# Tuning an antibody Fv against ribonuclease VapC

The target, ribonuclease VapC: MIGLDTNVLVRYIMQDEAKQAAKATKLIEGLTAQEPGFITLVSVVELVWVLSSSYDLAREQVVQALDVILRSKQLVVDQAEHVVRALRAYGAGSADFADCLIERTAVAAGCTKTMTFDVGASKTAGMTLIQ

The starting antibody Fv: VH: EVQLQQSGTVLARPGASVKMSCEASGYIFQLSINHWVKQRPGQGLEWIGAINLYTGKPSYIQKFKGKAKLTAVTSTTSVYMELSSLTNEDSAVYYCTLSQLLTTREYWGQGTLVTVSA VL: EIVLTQSPVTLSVTPGDSVSLSCRASRDGDNYLHWFQQTSHESPRLLIKYASRLLSGIPSRFSGSGSGTDFTLSINSVETEDFGMYFCQQALEETSTFGGGTKLEIK

Modelled complex:
């Protein structure tokens, strides 16, 4: 099992740098369920940020890309069940993906609530606003 | 399963232009690259160009710059190739192909026959 | 752009023979070379990616080797359905090219 850095995933998904995209594609196509690639939680957050902020992809496009990754048998996503839930909240609302994932991972750790100053996160990411 | 359906046979005169289509069906992700390949009767394959379906950005091999024009609507599963200033050398079958994210398969259309005659 | 030269242009064999088809690149393309088969008037079929990775569903009598500029497609014990055209393709650069093809025909 090998780790995949965010930039490998970006090149693969966006195909915007021909040589690096070809190399990322060859690497990822060589992965199997027996020898998968691993995507850390930090890289998931960074990937969503890069796709949405640097490439101006719509939420729907970001969700589609992450859905394909999460369904792939050759890729293992850290805490995939919580990433899936965070992705659903991200796609259905206006909160940043990171906020959705912070909330989901806090619940997984046994937190009864996640406090925030961010009004948007309290409305659509499941957090509790500090008054 | 992805399937590529190309538009029908074209009979054209020299100097005209032709626009052909390639429509994908089945499960389609916008995260795809669409490629175009020319094959003259009894001859080999020539790569023409590709278009990134996320960005709409085309690329062409030098021979086909100014000859071929690739377009797509970013929200659709349809891609178009226009060939301009047709000559007898443009008489060929034109294939479109598609690669999807996280697959090793290439999907090929059935080809569009273009015949250029006076 | 990388020019691919395939040899021989035509190879006449009988079923059961083993053959090797050559593809040479004008400059180093690493192992980003793919092999296609085209039998009759159908669309080409991808056999091998990255010089040596045989695709699922392709018979094990097909194999590929090479890197850099010299590549080989091998068919161990040719079968009647193998007759047709074989093309190499390079795919490392923003643009791609095909070789001129090798015709595998019955002797």
């Amino acid at each position: 099992m090998i780790g995949l850095d965010t930039n490998v995933l970006v090149r693969y998904i966006m195909q915007d740098e021909a040589k690096q995209a070809a190399k990322a594609t060859k690497l990822i196509e060589g992965l199997t369920a027996q020898e998968p690639g691993f995507i850390t939680l930090v890289s998931v957050v960074e990937l969503v940020w890069v796709l949405s902020s640097s490439y101006d992809l719509a939420r729907e496009q970001v969700v589609q890309a992450l859905d394909v990754i999460l369904r792939s048998k050759q890729l293992v996503v850290d805490q995939a069940e919580h990433v899936v839930r965070a992705l659903r909240a991200y796609g259905a609302g206006s909160a940043d993906f990171a906020d959705c994932l912070i909330e989901r991972t806090a619940v997984a750790a046994g937190c009864t609530k996640t406090m925030t100053f961010d009004v948007g996160a309290s409305k659509t990411a499941g957090m509790t606003l500090i008054q | 399963e992805v399937q590529l359906q190309q538009s029908g046979t074209v009979l054209a005169r020299p100097g005209a232009s032709v626009k052909m289509s390639c429509e994908a069906s089945g499960y389609i992700f916008q995260l795809s690259i669409n490629h175009w390949v020319k094959q003259r009767p009894g001859q080999g394959l020539e790569w023409i160009g590709a278009i990134n379906l996320y960005t709409g950005k085309p690329s062409y091999i030098q021979k086909f710059k100014g000859k071929a024009k690739l377009t797509a609507v970013t929200s659709t599963t349809s891609v178009y190739m226009e060939l301009s200033s047709l000559t007898n050398e443009d008489s060929a079958v034109y294939y479109c192909t598609l690669s999807q994210l996280l697959t090793t398969r290439e999907y090929w259309g059935q080809g569009t026959l273009v015949t250029v005659s006076a | 752009e990388i020019v691919l030269t395939q040899s021989p242009v035509t190879l006449s064999v009988t079923p059961g023979d083993s053959v090797s088809l050559s593809c040479r690149a004008s400059r180093d393309g690493d192992n980003y070379l793919h092999w296609f088969q085209q039998t009759s008037h159908e669309s080409p079929r991808l056999l091998i990616k990255y010089a040596s990775r045989l695709l699922s569903g392709i018979p094990s009598r097909f194999s590929g080797s090479g890197s850099g500029t010299d590549f080989t497609l091998s068919i161990n014990s040719v079968e009647t359905e193998d007759f047709g055209m074989y093309f190499c393709q390079q795919a490392l650069e923003e643009t791609s090219t095909f070789g001129g093809g090798t015709k595998l025909e019955i002797k």

The site was largely helical. The heavy chain (HC) covered a mostly hydrophobic surface around VapC's Tyr12, Met14, Leu57 and Val68, while the light chain (LC) lay along a helix bearing Lys19, Lys23, Lys26 and Glu29. Antibody residues carry an HC or LC prefix here, and unprefixed residues are the target's. Numbering is sequential along each chain and follows no antibody scheme.

All structures and outcomes came from computational prediction, and none was confirmed by experiment. Each design was made from the running best and compared with it, and swaps were carried forward only when the design came out ahead.

## HC CDR2 and the Met14 patch

The first design made the swap HC Tyr54→Phe. The tyrosine had rested against Met14, Leu57 and Gln61 and hydrogen-bonded to the Gln61 backbone. The change was predicted to be advantageous, and this became the running best. The phenylalanine kept those neighbours, added Ile13, and bonded to Gln61 through its own backbone. A patch this greasy probably suited a ring with no hydroxyl to bury.

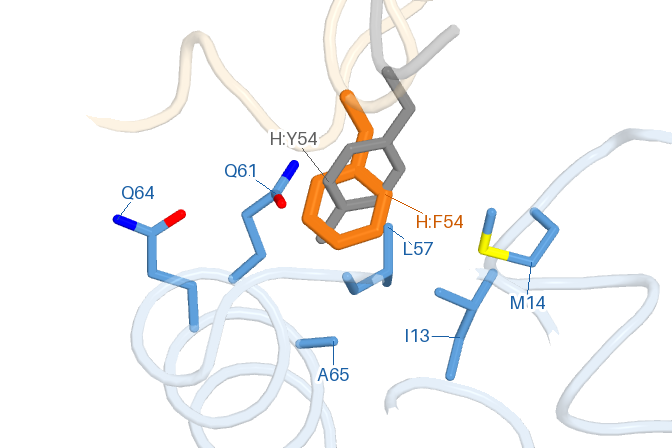
HC Tyr54→Phe, with the old side chain in gray, the new one in orange, and target residues including Ile13, Met14, Leu57 and Gln61 in blue. Each close-up shows one of several predicted models, with close polar atoms joined by dashes; a bond that most other predictions lack is treated as absent in the text.

## The LC loops along the lysine-rich helix

LC Asp30→Glu lengthened a CDR1 side chain that had no consistent partner on the target. It was predicted to be tolerated, with no gain. The glutamate reached Lys23 and formed a salt bridge, but exposed ion pairs often barely repay the cost of shedding water and ordering flexible side chains, which may have applied here.

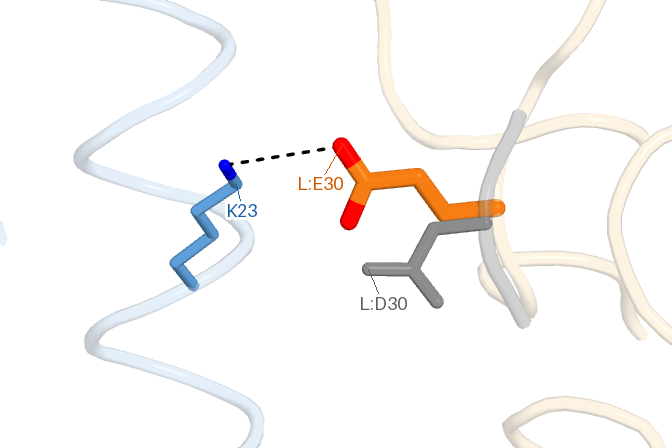
LC Asp30→Glu beside target Lys23.

In the same loop, LC Tyr32→Phe altered a ring lying across Ala22, Lys23 and Lys26. The design came out level with the running best. Phenylalanine covered the same residues, suggesting that the hydroxyl contributed little.

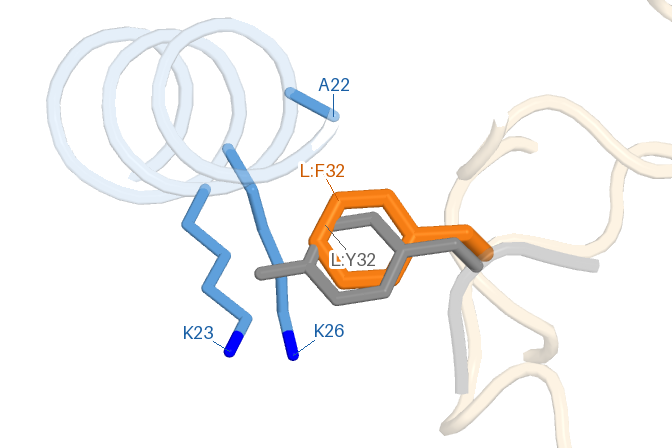
LC Tyr32→Phe with target Ala22, Lys23 and Lys26.

The next design combined HC Leu31→Gly + LC Tyr50→Trp. In the running best, the CDR1 leucine touched Val68, while the CDR2 tyrosine lay against Lys26 and Glu29 and hydrogen-bonded to the latter. The pair came out behind in the prediction. Glycine made no lasting contact, and tryptophan covered Thr25, Lys26 and Glu29 without the hydrogen bond. Either loss could have been responsible.

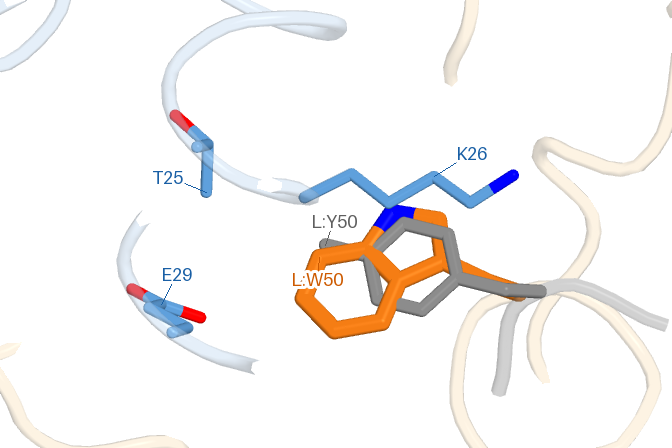
LC Tyr50→Trp with target Thr25, Lys26 and Glu29.

LC Leu92→Ile changed the branching of a CDR3 residue that leaned on Lys19. The prediction was essentially unchanged. Isoleucine still met Lys19, so either aliphatic shape seemed adequate. Elsewhere, HC Leu31 picked up Ala65 and LC Asn31 lost its hydrogen bond to Lys26.

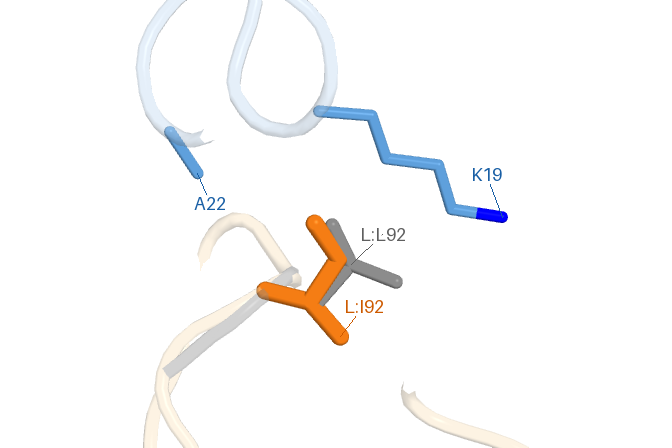
LC Leu92→Ile near target Lys19 and Ala22.

## Around Met14 and Glu29

HC Phe54→Gln put an amide in place of the ring that sat among Ile13, Met14, Leu57 and Gln61. This was predicted to be damaging. Glutamine touched Met14 and hydrogen-bonded to the Ile13 backbone, but gave up Leu57 and Gln61. The new polar bond apparently could not replace the ring's broad nonpolar surface.

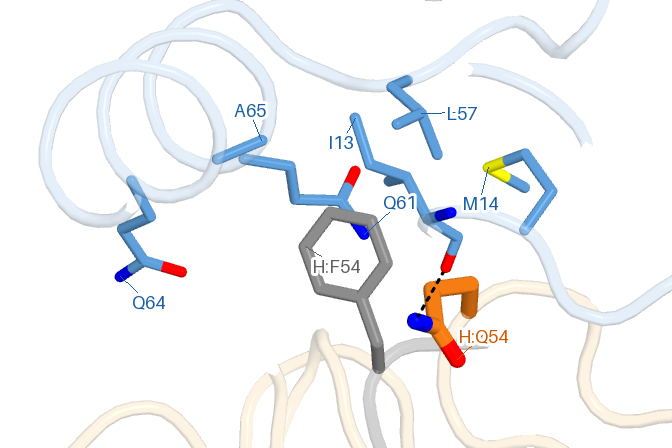
HC Phe54→Gln among target Ile13, Met14, Leu57 and Gln61.

In CDR3, HC Thr104→Pro replaced a residue that rested on Glu29. The swap was predicted to be tolerated, though no improvement. Proline only grazed Glu29, while HC Leu31 gained Ala65 and HC Leu101 gained Ile13. Either the threonine contact was minor or those gains offset its loss.

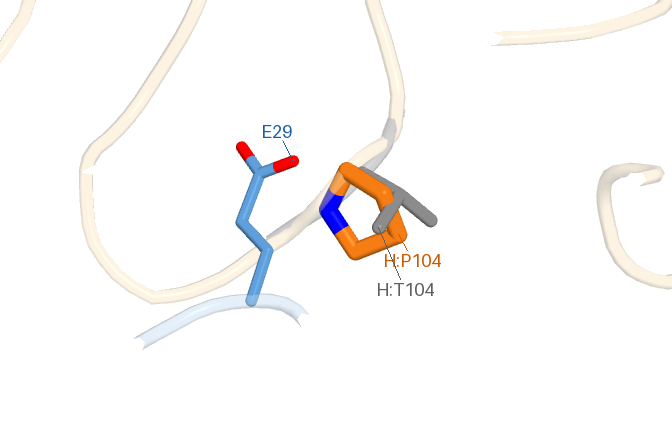
HC Thr104→Pro beside target Glu29.

HC Asn52→Gly + LC Lys49→Met changed a polar residue on each chain. The CDR2 asparagine had hydrogen-bonded to the Met14 backbone, and the framework lysine had formed a salt bridge with Glu29. This design fell far behind in the prediction. Neither replacement engaged the target, and LC Tyr50 also lost its hold on Glu29, although the HC Leu102 backbone found a bond there. The lost polar contacts were the likely cause, but the blame could not be divided between the swaps.

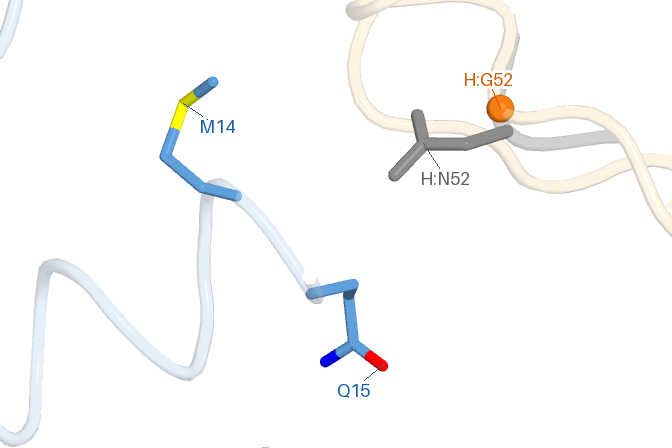
HC Asn52→Gly near target Met14 and Gln15.

HC Ile33→Thr + HC Asn52→Ile exchanged the CDR1 residue touching Gln15 and, again, the partner of the Met14 backbone. Together they were predicted to be damaging. The threonine hardly reached Gln15, and the new isoleucine took over that contact but had no way to make a side-chain hydrogen bond. That pointed to a role for the asparagine's amide, though it was never swapped alone.

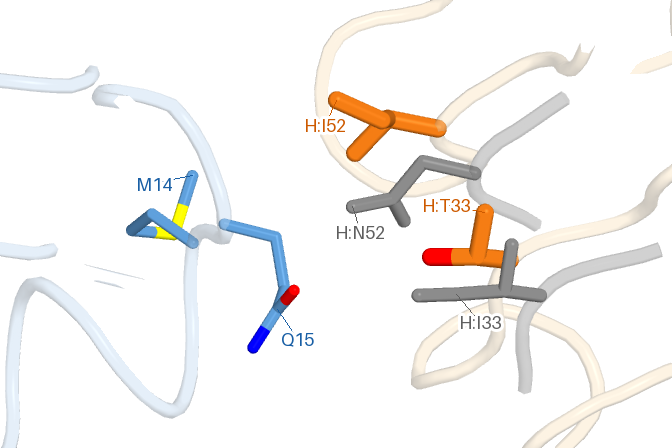
HC Ile33→Thr + HC Asn52→Ile with target Met14 and Gln15.

LC Tyr50→Ser kept a hydroxyl but removed the ring that had lain against Lys26 and Glu29 and carried a hydrogen bond to Glu29. The predicted damage was large. Serine made no stable contact, and the losses spread: HC Thr104 left Glu29, and LC Asn31 no longer bonded to Lys26. The tyrosine probably supplied both the surface and the reach needed to seat the Fv on this helix.

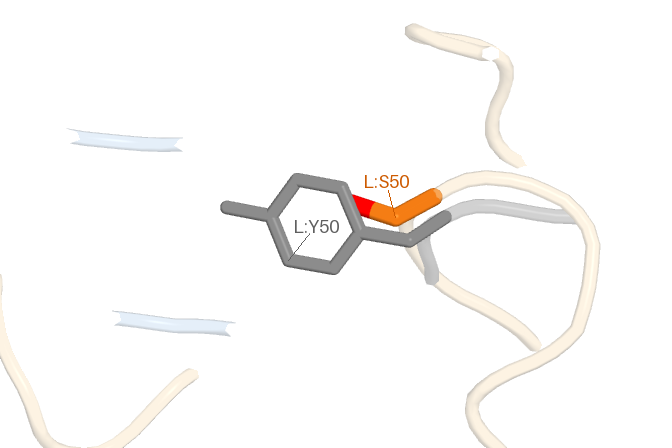
LC Tyr50→Ser, with the old binder overlaid on the new pose and no target residue near enough to draw.

## The CDR1 loops and their neighbours

HC Gln30→Asn shortened a CDR1 side chain that lay against Gln64. It came out neither ahead nor behind. Asparagine hydrogen-bonded to Gln64 instead, while HC Phe54 lost its backbone bond to Gln61, in what looked like an even trade.

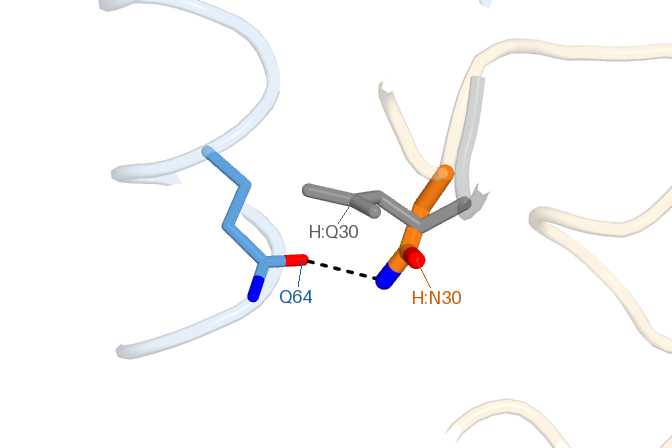
HC Gln30→Asn beside target Gln64.

LC Tyr32→Ser placed a small polar residue where the ring had spanned Ala22, Lys23 and Lys26. The design came out behind in the prediction. Serine held none of those contacts, LC Leu92 slipped off Lys19, and Lys26 bonded to the LC Asp30 backbone in place of LC Asn31. Since phenylalanine had been tolerated here, the ring seemed to be what mattered.

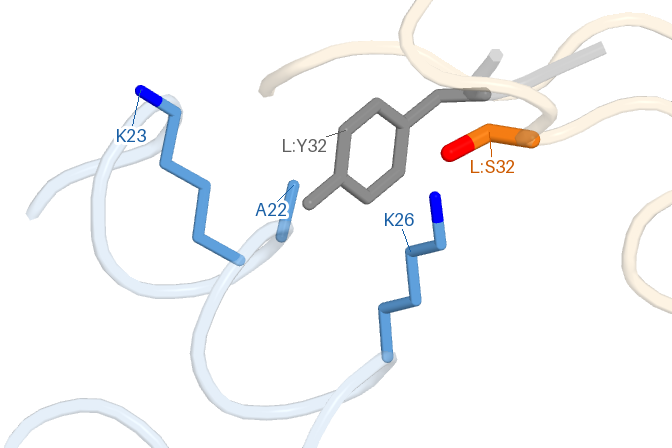
LC Tyr32→Ser with target Ala22, Lys23 and Lys26.

HC Thr55→Asp + LC Lys49→Tyr altered a CDR2 residue that only brushed Met14, along with the lysine paired with Glu29. The combination was predicted to be severely damaging. Aspartate made fuller contact with Met14, but the tyrosine found no partner, and LC Tyr50 again let go of Glu29. Both designs lacking LC Lys49 thus failed alike, suggesting that it organised this corner. Each carried a second swap, however, and a carboxylate against Met14 may have had its own cost.

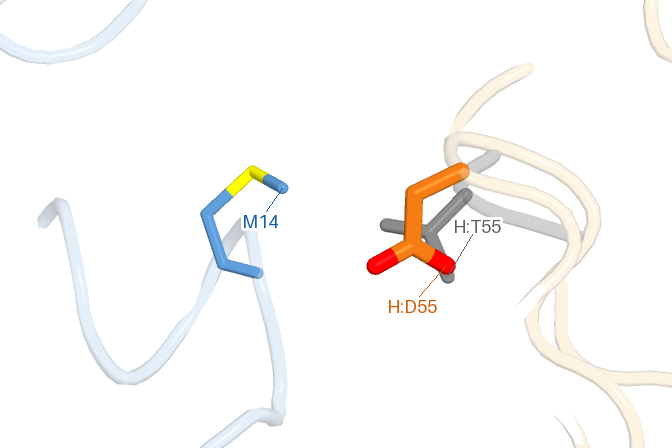
HC Thr55→Asp beside target Met14.

HC Phe29→Asn + LC Asn31→Asp changed both CDR1 loops. The phenylalanine had made no regular contact with the target, and the LC asparagine had hydrogen-bonded to Lys26. This design came out ahead in the prediction and became the running best. LC Asp31 formed a salt bridge with Lys26, and HC Asn29 settled against Val68. Nearby, HC Leu31 gained Ile13 and Ala65, and HC Phe54 gained Ala65 while losing its backbone bond to Gln61. Better charge pairing, a closer HC fit or both could have accounted for the gain.

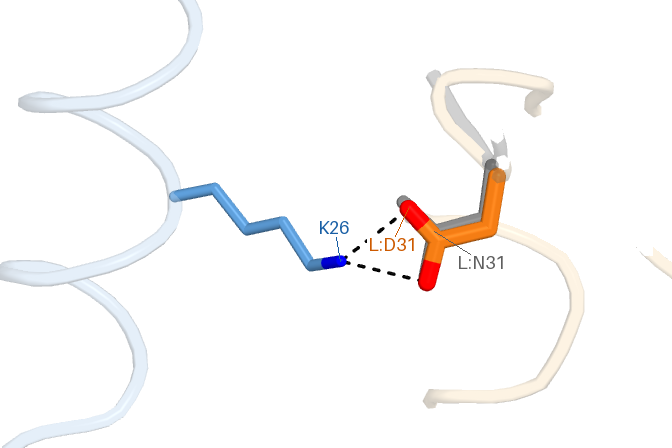
LC Asn31→Asp beside target Lys26.

On this new background, LC Asp30→Glu again lengthened an aspartate that had no settled partner. It was predicted to be tolerated and left the running best in place. The salt bridge to Lys23 reappeared, reinforcing the impression that this particular ion pair added little.

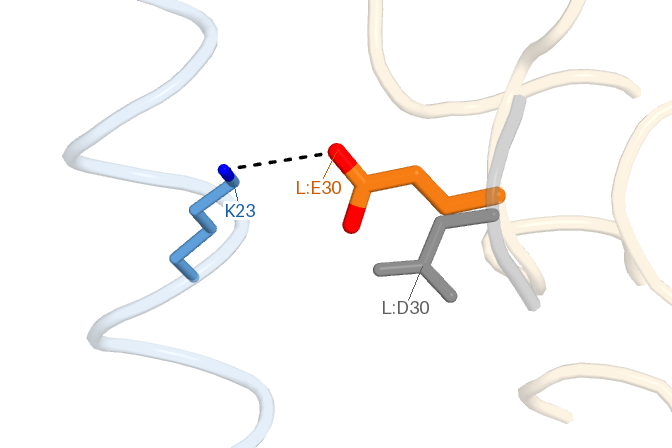
LC Asp30→Glu and target Lys23.

## HC CDR2 and CDR3 around Ile13

HC Phe54→Gln was also repeated, with the ring now touching Ile13, Met14, Leu57, Gln61 and Ala65. The design came out far behind in the prediction. Glutamine retained only Gln61, lying against it and bonding to it through its own backbone. The penalty was larger than before, plausibly because the ring had come to cover more of the patch and the glutamine now covered less.

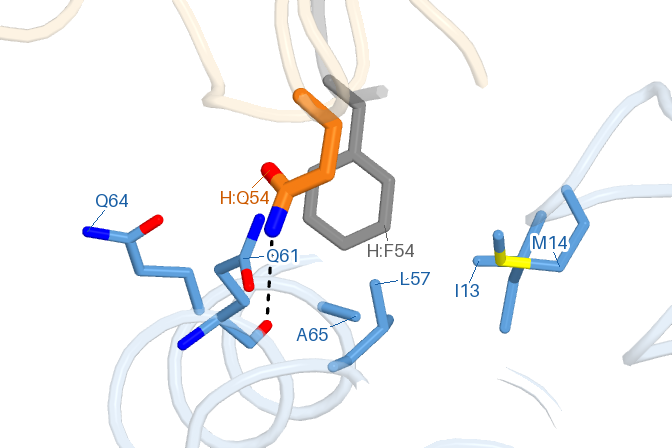
HC Phe54→Gln with target Ile13, Met14, Leu57, Gln61 and Ala65.

HC Leu101→Ala trimmed a CDR3 side chain that contacted Tyr12, Ile13 and Gln15. The swap was predicted to be advantageous and was carried forward. Alanine touched only Tyr12, and LC Glu94 lost a contact with Ala18, so the contacts did not explain the gain. Relief of crowding was one possibility.

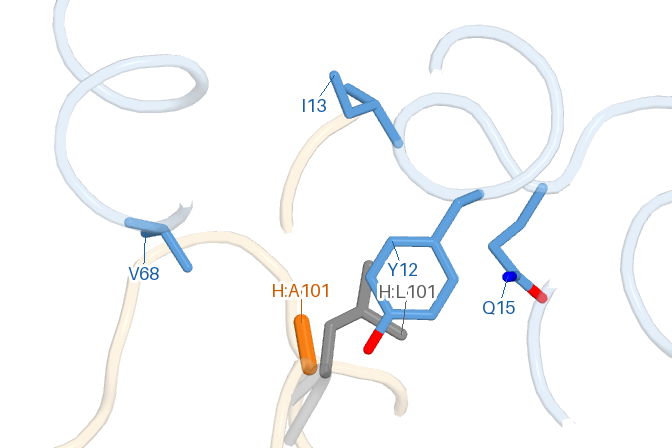
HC Leu101→Ala with target Tyr12, Ile13, Gln15 and Val68.

## The whole interface

The best design overall: VH: EVQLQQSGTVLARPGASVKMSCEASGYINQLSINHWVKQRPGQGLEWIGAINLFTGKPSYIQKFKGKAKLTAVTSTTSVYMELSSLTNEDSAVYYCTLSQALTTREYWGQGTLVTVSA VL: EIVLTQSPVTLSVTPGDSVSLSCRASRDGDDYLHWFQQTSHESPRLLIKYASRLLSGIPSRFSGSGSGTDFTLSINSVETEDFGMYFCQQALEETSTFGGGTKLEIK

It carried HC Phe29→Asn + HC Tyr54→Phe + HC Leu101→Ala + LC Asn31→Asp. It came out far ahead of the starting Fv in the prediction, and its interface was modelled with confidence.

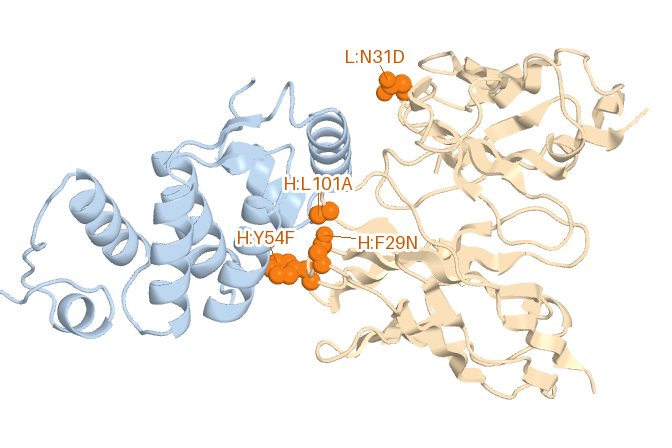
The final complex, with VapC in pale blue, the Fv in pale orange, and side chains that differ from the start as orange spheres.

On the hydrophobic side of the site, the predictions favored a nonpolar ring at HC 54, where phenylalanine beat both tyrosine and glutamine, and alanine over leucine at HC 101. The best design also kept HC Leu31 against Ile13, Ala65 and Val68, and HC Asn52 bonded to the Met14 backbone, though the evidence for both came from paired swaps. HC Leu102 contacted Tyr12, Val68, Ser72, Gln74 and Leu75 but was never varied.

On the charged helix, the predictions favored rings backed by complementary charges: tyrosine or phenylalanine at LC 32, tyrosine at LC 50 and, apparently, lysine at LC 49 for Glu29. Aspartate at LC 31, facing Lys26, was favored in company with asparagine at HC 29. The swaps tried at LC 30, LC 92, HC 30 and HC 104 made little difference. The changes to avoid were replacing the contacting rings with smaller polar residues and, most likely, removing the side chains that bonded to Glu29 and the Met14 backbone.